Designing a minibinder against a SmpA/OmlA domain

The target, from a Nitrospiraceae lipoprotein with a SmpA/OmlA domain: MDEFEAGIGQLTQDDLIRQFGYPQRLKKLPTGSEVWDYEFLAGNSRCVGYRVYFDENRRSQRWEPQGCRSDR

The starting 79-residue minibinder: NSEKRYTIIVVDKNGNELEVELVFTKKKVTVSVGGETETGPKEVEEFEKLIRKLVSDPEYLKMIIETYKRILEVVRAQQ

Predicted complex (target, then binder):
């Protein structure tokens, strides 16, 4: 989680896939832009979710907390 | 579990959304759209046949197939 958060703002989409795998959920907009939802399972089985936004060059720009779908 | 699950949401120019769920097993993929489901081989050519049974809009089809190709590469790299 700390590694993931620290990478946002620097890592591209390809970097994220290489390091963390494909997002569990993604939204593809008509502009070609994408919004990615990652879910990570912590060591105590708690799920932590991130919604990631990208700039026009597919570099991660920011994240916000997102409730995990598996925790419902 | 041996299953890998992915959700793709594609948005058209009018803001309408279509949600597609993919479930990969070792040999096959199951695709679900709007409660309807198709299962078959994972190869891109075979997936195109499956998804065309569920989605007719060419704008959605293009986006789904492009995304599927990227997901398949990752799924195969993990095996």
């Amino acid at each position: 989680m700390d590694e993931f958060e620290a990478g946002i703002g620097q890592l591209t989409q390809d970097d994220l896939i290489r390091q963390f795998g494909y997002p569990q959920r993604l939204k593809k907009l008509p502009t070609g832009s994408e919004v990615w939802d990652y879910e990570f399972l912590a060591g105590n089985s708690r799920c932590v979710g991130y919604r990631v936004y990208f700039d026009e060059n597919r570099r991660s720009q920011r994240w916000e907390p997102q409730g995990c779908r598996s925790d419902r | 579990n041996s299953e890998k699950r992915y959700t793709i949401i594609v948005v058209d120019k009018n803001g309408n959304e279509l949600e597609v769920e993919l479930v990969f097993t070792k040999k096959k993929v199951t695709v679900s759209v709007g409660g309807e489901t198709e299962t078959g081989p994972k190869e891109v050519e075979e997936f195109e046949k499956l998804i065309r049974k569920l989605v007719s809009d060419p704008e959605y089809l293009k986006m789904i197939i492009e995304t599927y190709k990227r997901i398949l590469e990752v799924v195969r790299a993990q095996q």

The site centers on a target strand running from Q24 to L29. The binder's first strand pairs with it through backbone hydrogen bonds, its second strand offers glutamates to target R25 and K27, and its second helix rests against target Y22, L26 and K28. All structures and binding effects here are computed, and only experiments could confirm them. The starting design is the first lead, and every change is to the binder.

1. What happens with G35→N, in a loop with no lasting target contact, and M63→K, where the helix rests on target K28? The variant is predicted to boost binding and becomes the current lead, carrying both changes forward. N35 stays clear of the target and K63 only grazes K28, which trades its salt bridge with binder E66 for a hydrogen bond with binder T67. That rearrangement may help, but neither change can be credited alone.

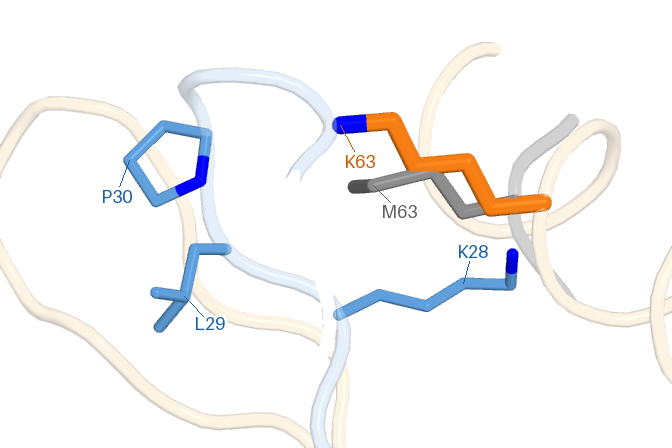
M63→K near target K28, L29 and P30, with the old side chain gray, the new one orange and target residues blue. Only one of the repeated predictions is pictured each time, with dashes for its possible hydrogen bonds; the description keeps to bonds found in a majority of the models.

2. Strand residue Y6 and helix residue V74 both lean on target Y22, so how do Y6→F and V74→K fare? The variant scores below the current lead. Both still touch Y22, and K74 also reaches target I17, hydrogen bonding to its backbone. However, the links from binder E19 to target R25 and binder T67 to target K28 disappear, which may outweigh the gain.

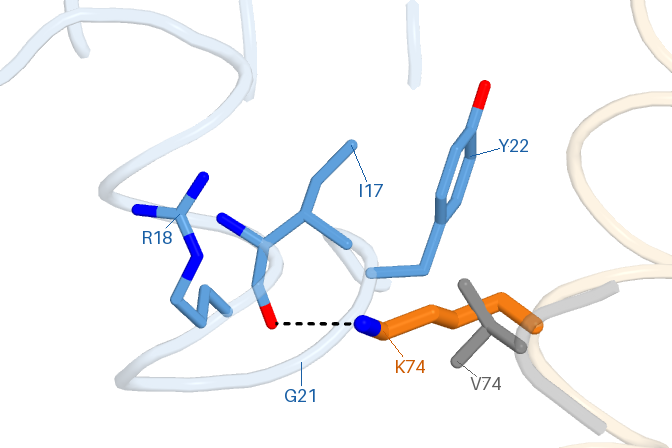
V74→K with target I17, R18, G21 and Y22.

3. What about R5→E, which replaces a strand residue brushing target Q24, with Y6→S, next to target Y22? The pair is predicted to diminish binding sharply. E5 makes no stable contact, S6 only skims target Y22, P23 and Q24, and the same E19 and T67 links vanish. Serine is probably too small to replace the ring, though the charge reversal may contribute.

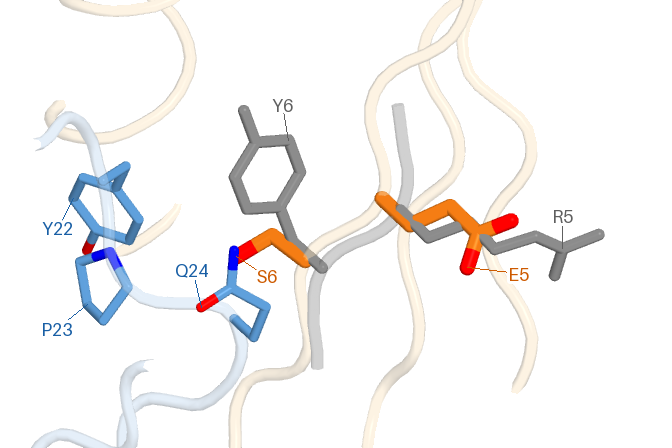
R5→E and Y6→S with target Y22, P23 and Q24.

4. In the current lead, helix residue R70 also lies against target Y22. What does R70→G do alongside Y6→F? Predicted binding is essentially unchanged, and the lead stays. F6 keeps its contact with Y22, while G70 hardly reaches it. The arginine and the Y6 hydroxyl both seem dispensable, which points toward K74 as the problem in variant 2.

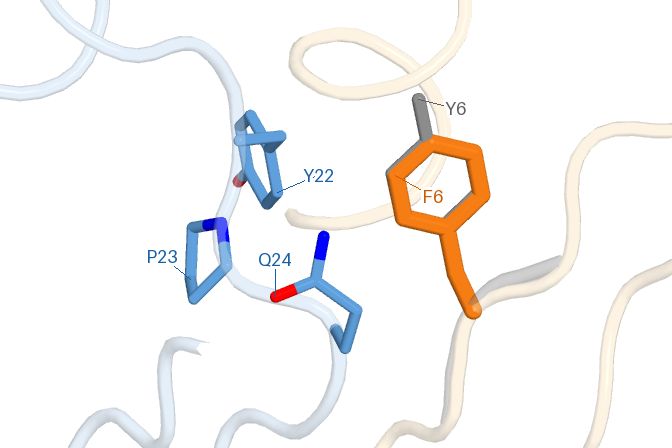
Y6→F with target Y22, P23 and Q24.

5. On the first strand, T7 pairs with target Q24 and L26, rests on R25 and hydrogen bonds to R69, while V10 grazes target K28. What follows from T7→G and V10→D? The variant scores far below the current lead. G7 retains the backbone pairing but loses the R25 and R69 contacts, and D10 remains marginal. Glycine and aspartate are also poor strand formers, so the binder's sheet may suffer.

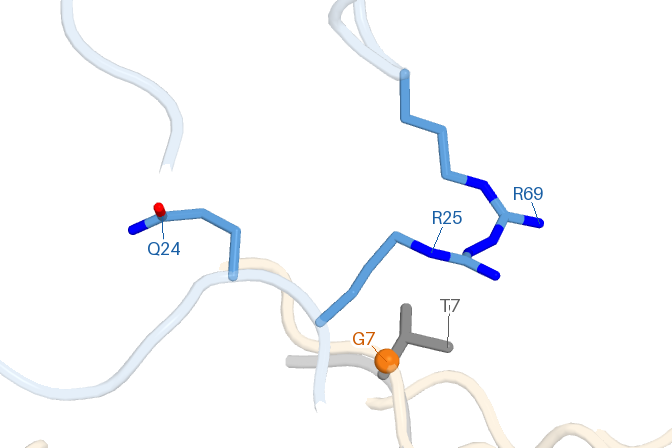
T7→G with target Q24, R25 and R69.

6. How does the design respond to D12→V, at a strand position lightly touching target P30, and E21→I, at a second-strand position salt-bridged to target R69? Together they are predicted to diminish binding. V12 adds no real contact, I21 loses hold of R69, and the E19 and T67 links drop out. Giving up acidic residues beside a basic surface is a plausible cause.

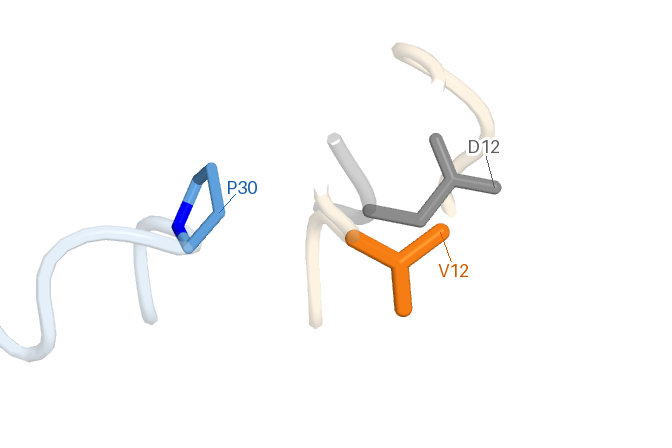
D12→V with target P30.

7. Second-strand residues E17 and E19 form salt bridges with target K27 and R25. What is the effect of E17→F and E19→L? The variant scores far below the current lead, and no reliable bound arrangement emerges. Its contacts cannot be read, but neither hydrophobic side chain could balance those positive charges.

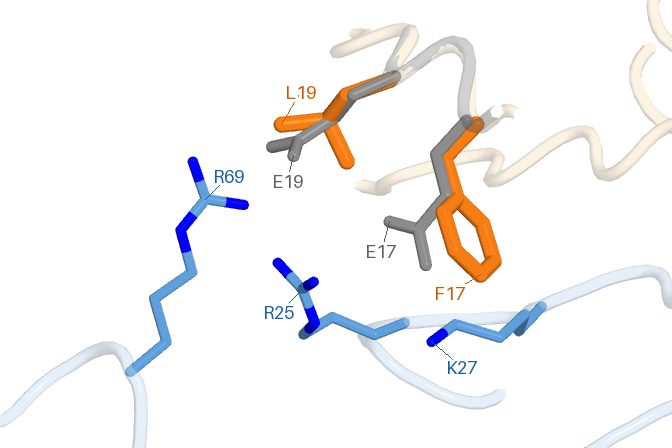
E17→F and E19→L laid onto the earlier design's pose, with target R25, K27 and R69.

8. I9 and V11 both pair with the target backbone, with I9 lying on target R25 and K27, and V11 on K27, L29 and P30. Where do I9→V and V11→F take the design? They are predicted to diminish binding greatly. V9 no longer reaches R25. F11 touches target K27 through P30 but loses its backbone bond to K28, as if its bulk were prying the strands apart.

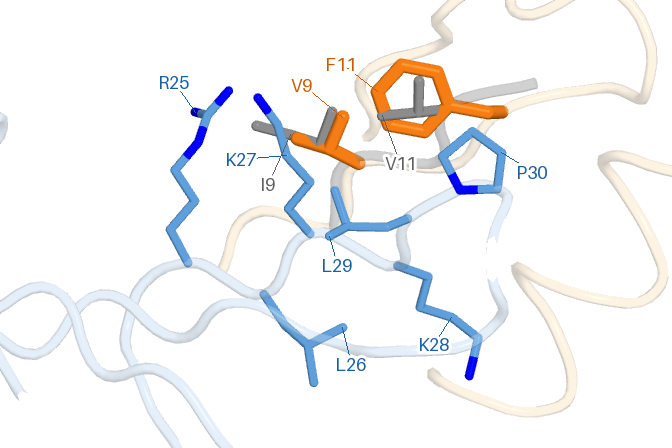
I9→V and V11→F with target residues R25 through P30.

9. What comes of K13→V, in a loop skimming target P30, and R70→M, against target Y22? The variant scores below the current lead. V13 still skims P30 and M70 still rests on Y22, so the contacts leave the drop unexplained.

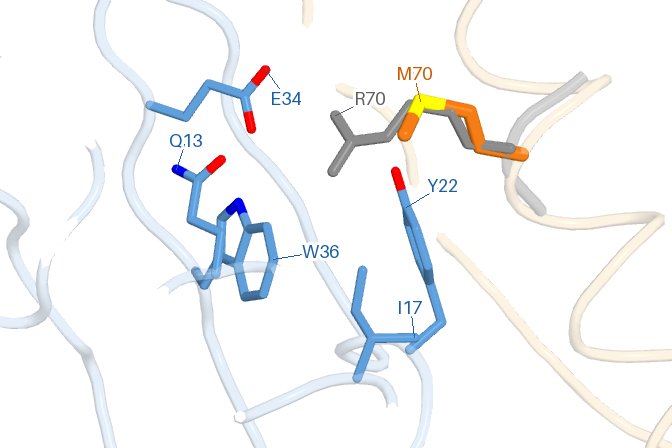
R70→M with target Q13, I17, Y22, E34 and W36.

10. Consider E17→D and E21→F, at the partners of target K27 and R69. Which way does predicted binding move? It falls below that of the current lead. D17 makes no lasting contact, F21 only brushes R69, and the E19 and T67 links go too. Aspartate keeps the charge but may be too short to reach K27.

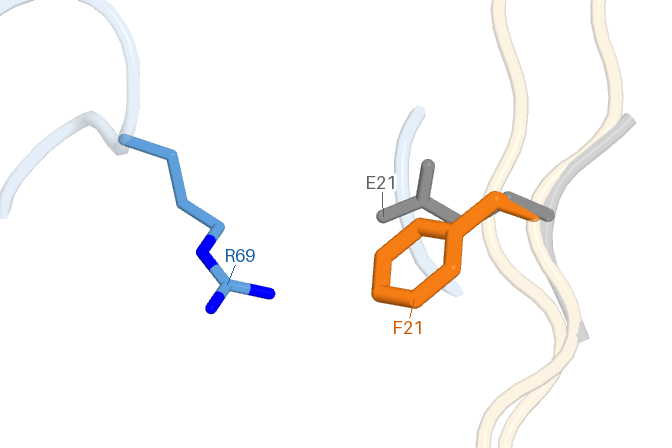
E21→F with target R69.

11. First-strand residue I8 just reaches target L26, and R70 lies on target Y22. How do I8→Q and R70→E compare? The variant scores below the current lead. E70 rests on Y22 and adds a hydrogen bond to it, but Q8 gains nothing and binder E19 loses target R25. Polar glutamine may be poorly suited to a spot beside leucine.

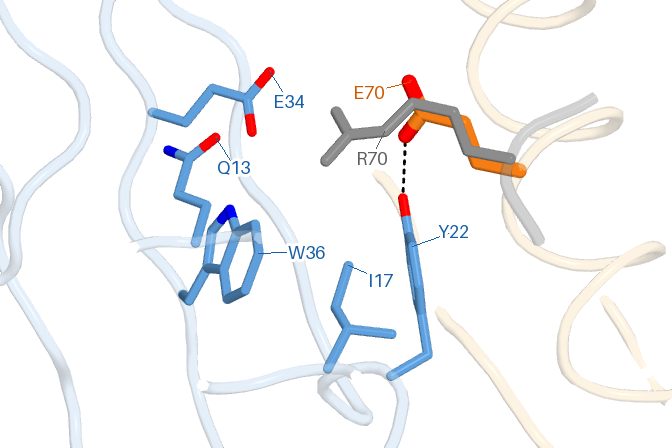
R70→E with target Q13, I17, Y22, E34 and W36.

12. What results from I9→M, over target R25 and K27, with E17→R, at the salt bridge to K27? The changes are predicted to diminish binding severely, leaving no trustworthy model of the complex. Arginine would face a like charge, and methionine lacks isoleucine's strand-favoring branch, so either could contribute.

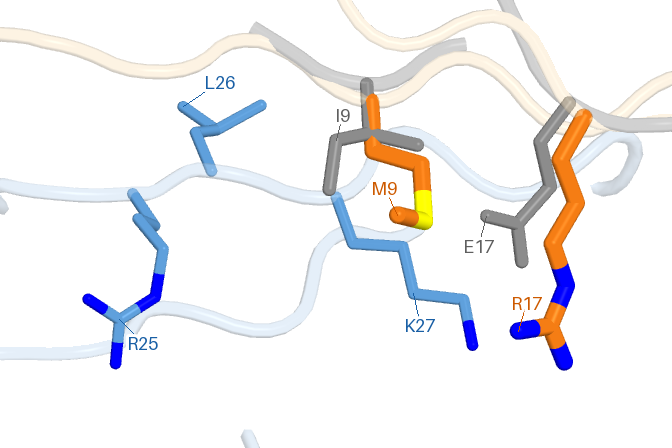
I9→M and E17→R with target R25, L26 and K27.

13. What if I8→L, at the fringe of target L26, joins I71→W, where the helix meets target Y22? This variant scores below the current lead. L8 settles on L26 and W71 spreads across target I17, Y22, P23 and L26, yet the E19 and T67 links break. The large ring may shift the binder at the expense of contacts elsewhere.

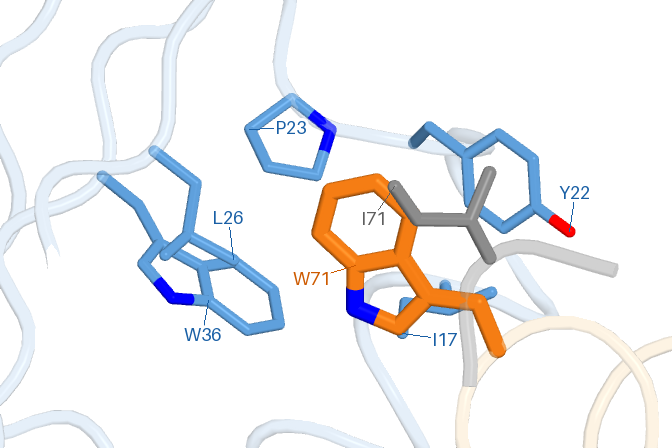
I71→W with target I17, Y22, P23, L26 and W36, the old binder laid onto the new pose.

14. How does E21→F, at the bridge to target R69, combine with K63→L, which replaces a residue grazing target K28? The combination is predicted to diminish binding. F21 has no stable partner, and although L63 lies against K28, binder T67 loses its hydrogen bond there. Every variant lacking E21 has fallen, suggesting its charge matters, though it is never changed alone.

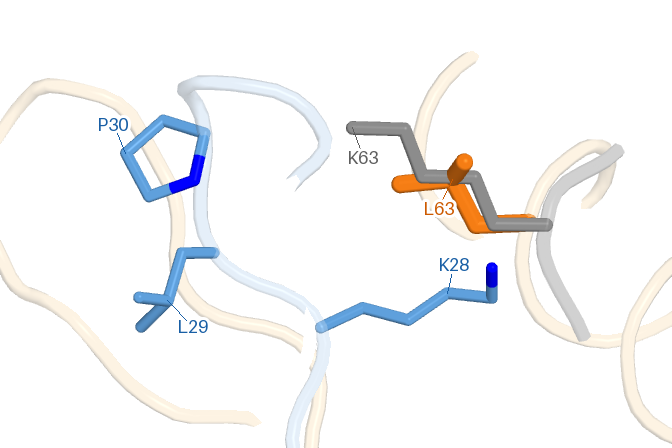
K63→L with target K28, L29 and P30.

15. What happens when I8→L, beside target L26, is paired with R70→E, on target Y22? The variant is predicted to boost binding and becomes the current lead with both changes. L8 nestles against target L26 and K28, E70 hydrogen bonds to Y22, and nothing is lost elsewhere. Only position 8 differs from variant 11, so leucine outperforms glutamine here, probably through hydrophobic contact. The share owed to E70 is unknown.

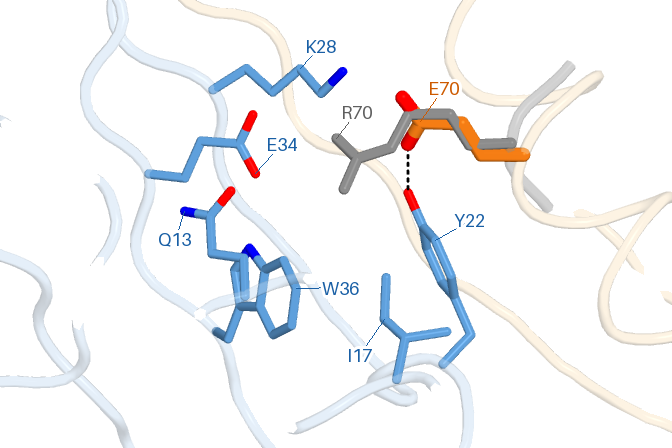
R70→E with target Q13, I17, Y22, K28, E34 and W36.

16. With I9 on target R25 and K27, and I71 on target Y22, what do I9→W and I71→M bring? The variant scores below the current lead. Both new residues keep the old contacts, and binder Y6 and V74 gain some, but binder E70 loses Y22 entirely. A small shift of the helix might account for the drop.

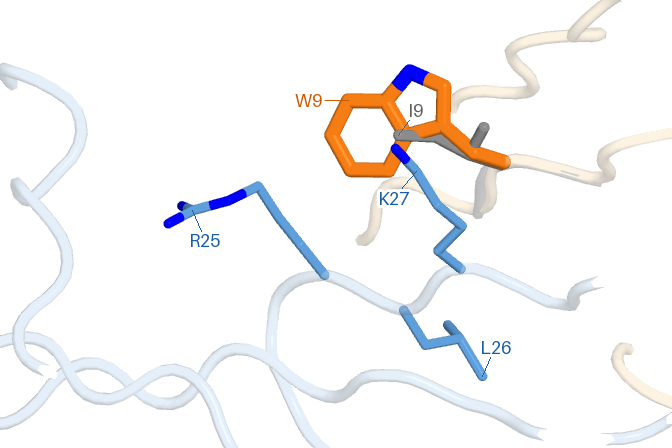
I9→W with target R25, L26 and K27.

The best design overall is variant 15, which carries I8→L, G35→N, M63→K and R70→E and scores above the start with a confidently modeled interface: NSEKRYTLIVVDKNGNELEVELVFTKKKVTVSVGNETETGPKEVEEFEKLIRKLVSDPEYLKKIIETYKEILEVVRAQQ

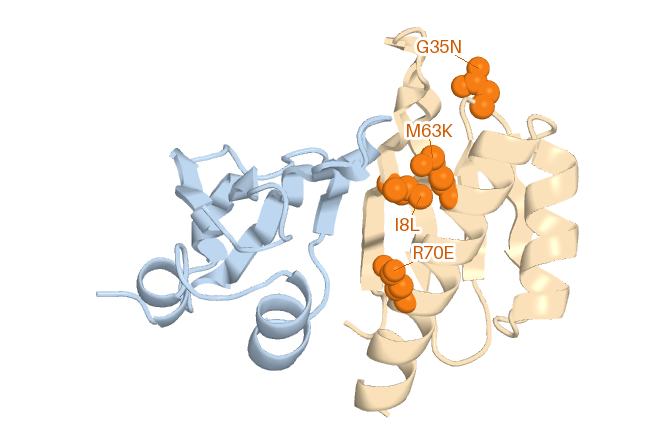
The whole final complex, with the target pale blue, the binder pale orange and side chains that differ from the start as orange spheres.

The predictions favor a binder strand that pairs with target Q24, L26 and K28 through the branched residues T7, I9 and V11, with L8 against target L26 and K28. They favor glutamates at binder positions 17, 19 and 21, opposite target K27, R25 and R69, and a hydrogen bond from binder T67 to target K28. Around target Y22, they favor an aromatic ring at binder position 6 and modest hydrophobic residues at 71 and 74, while position 70 is more flexible and holds glutamate in the best design. Since changes come in pairs, individual roles remain inferences, but the predictions argue against removing or shortening the second-strand glutamates, putting glycine or aspartate in the pairing strand, and adding bulky rings that gain local contact while unsettling the rest of the interface.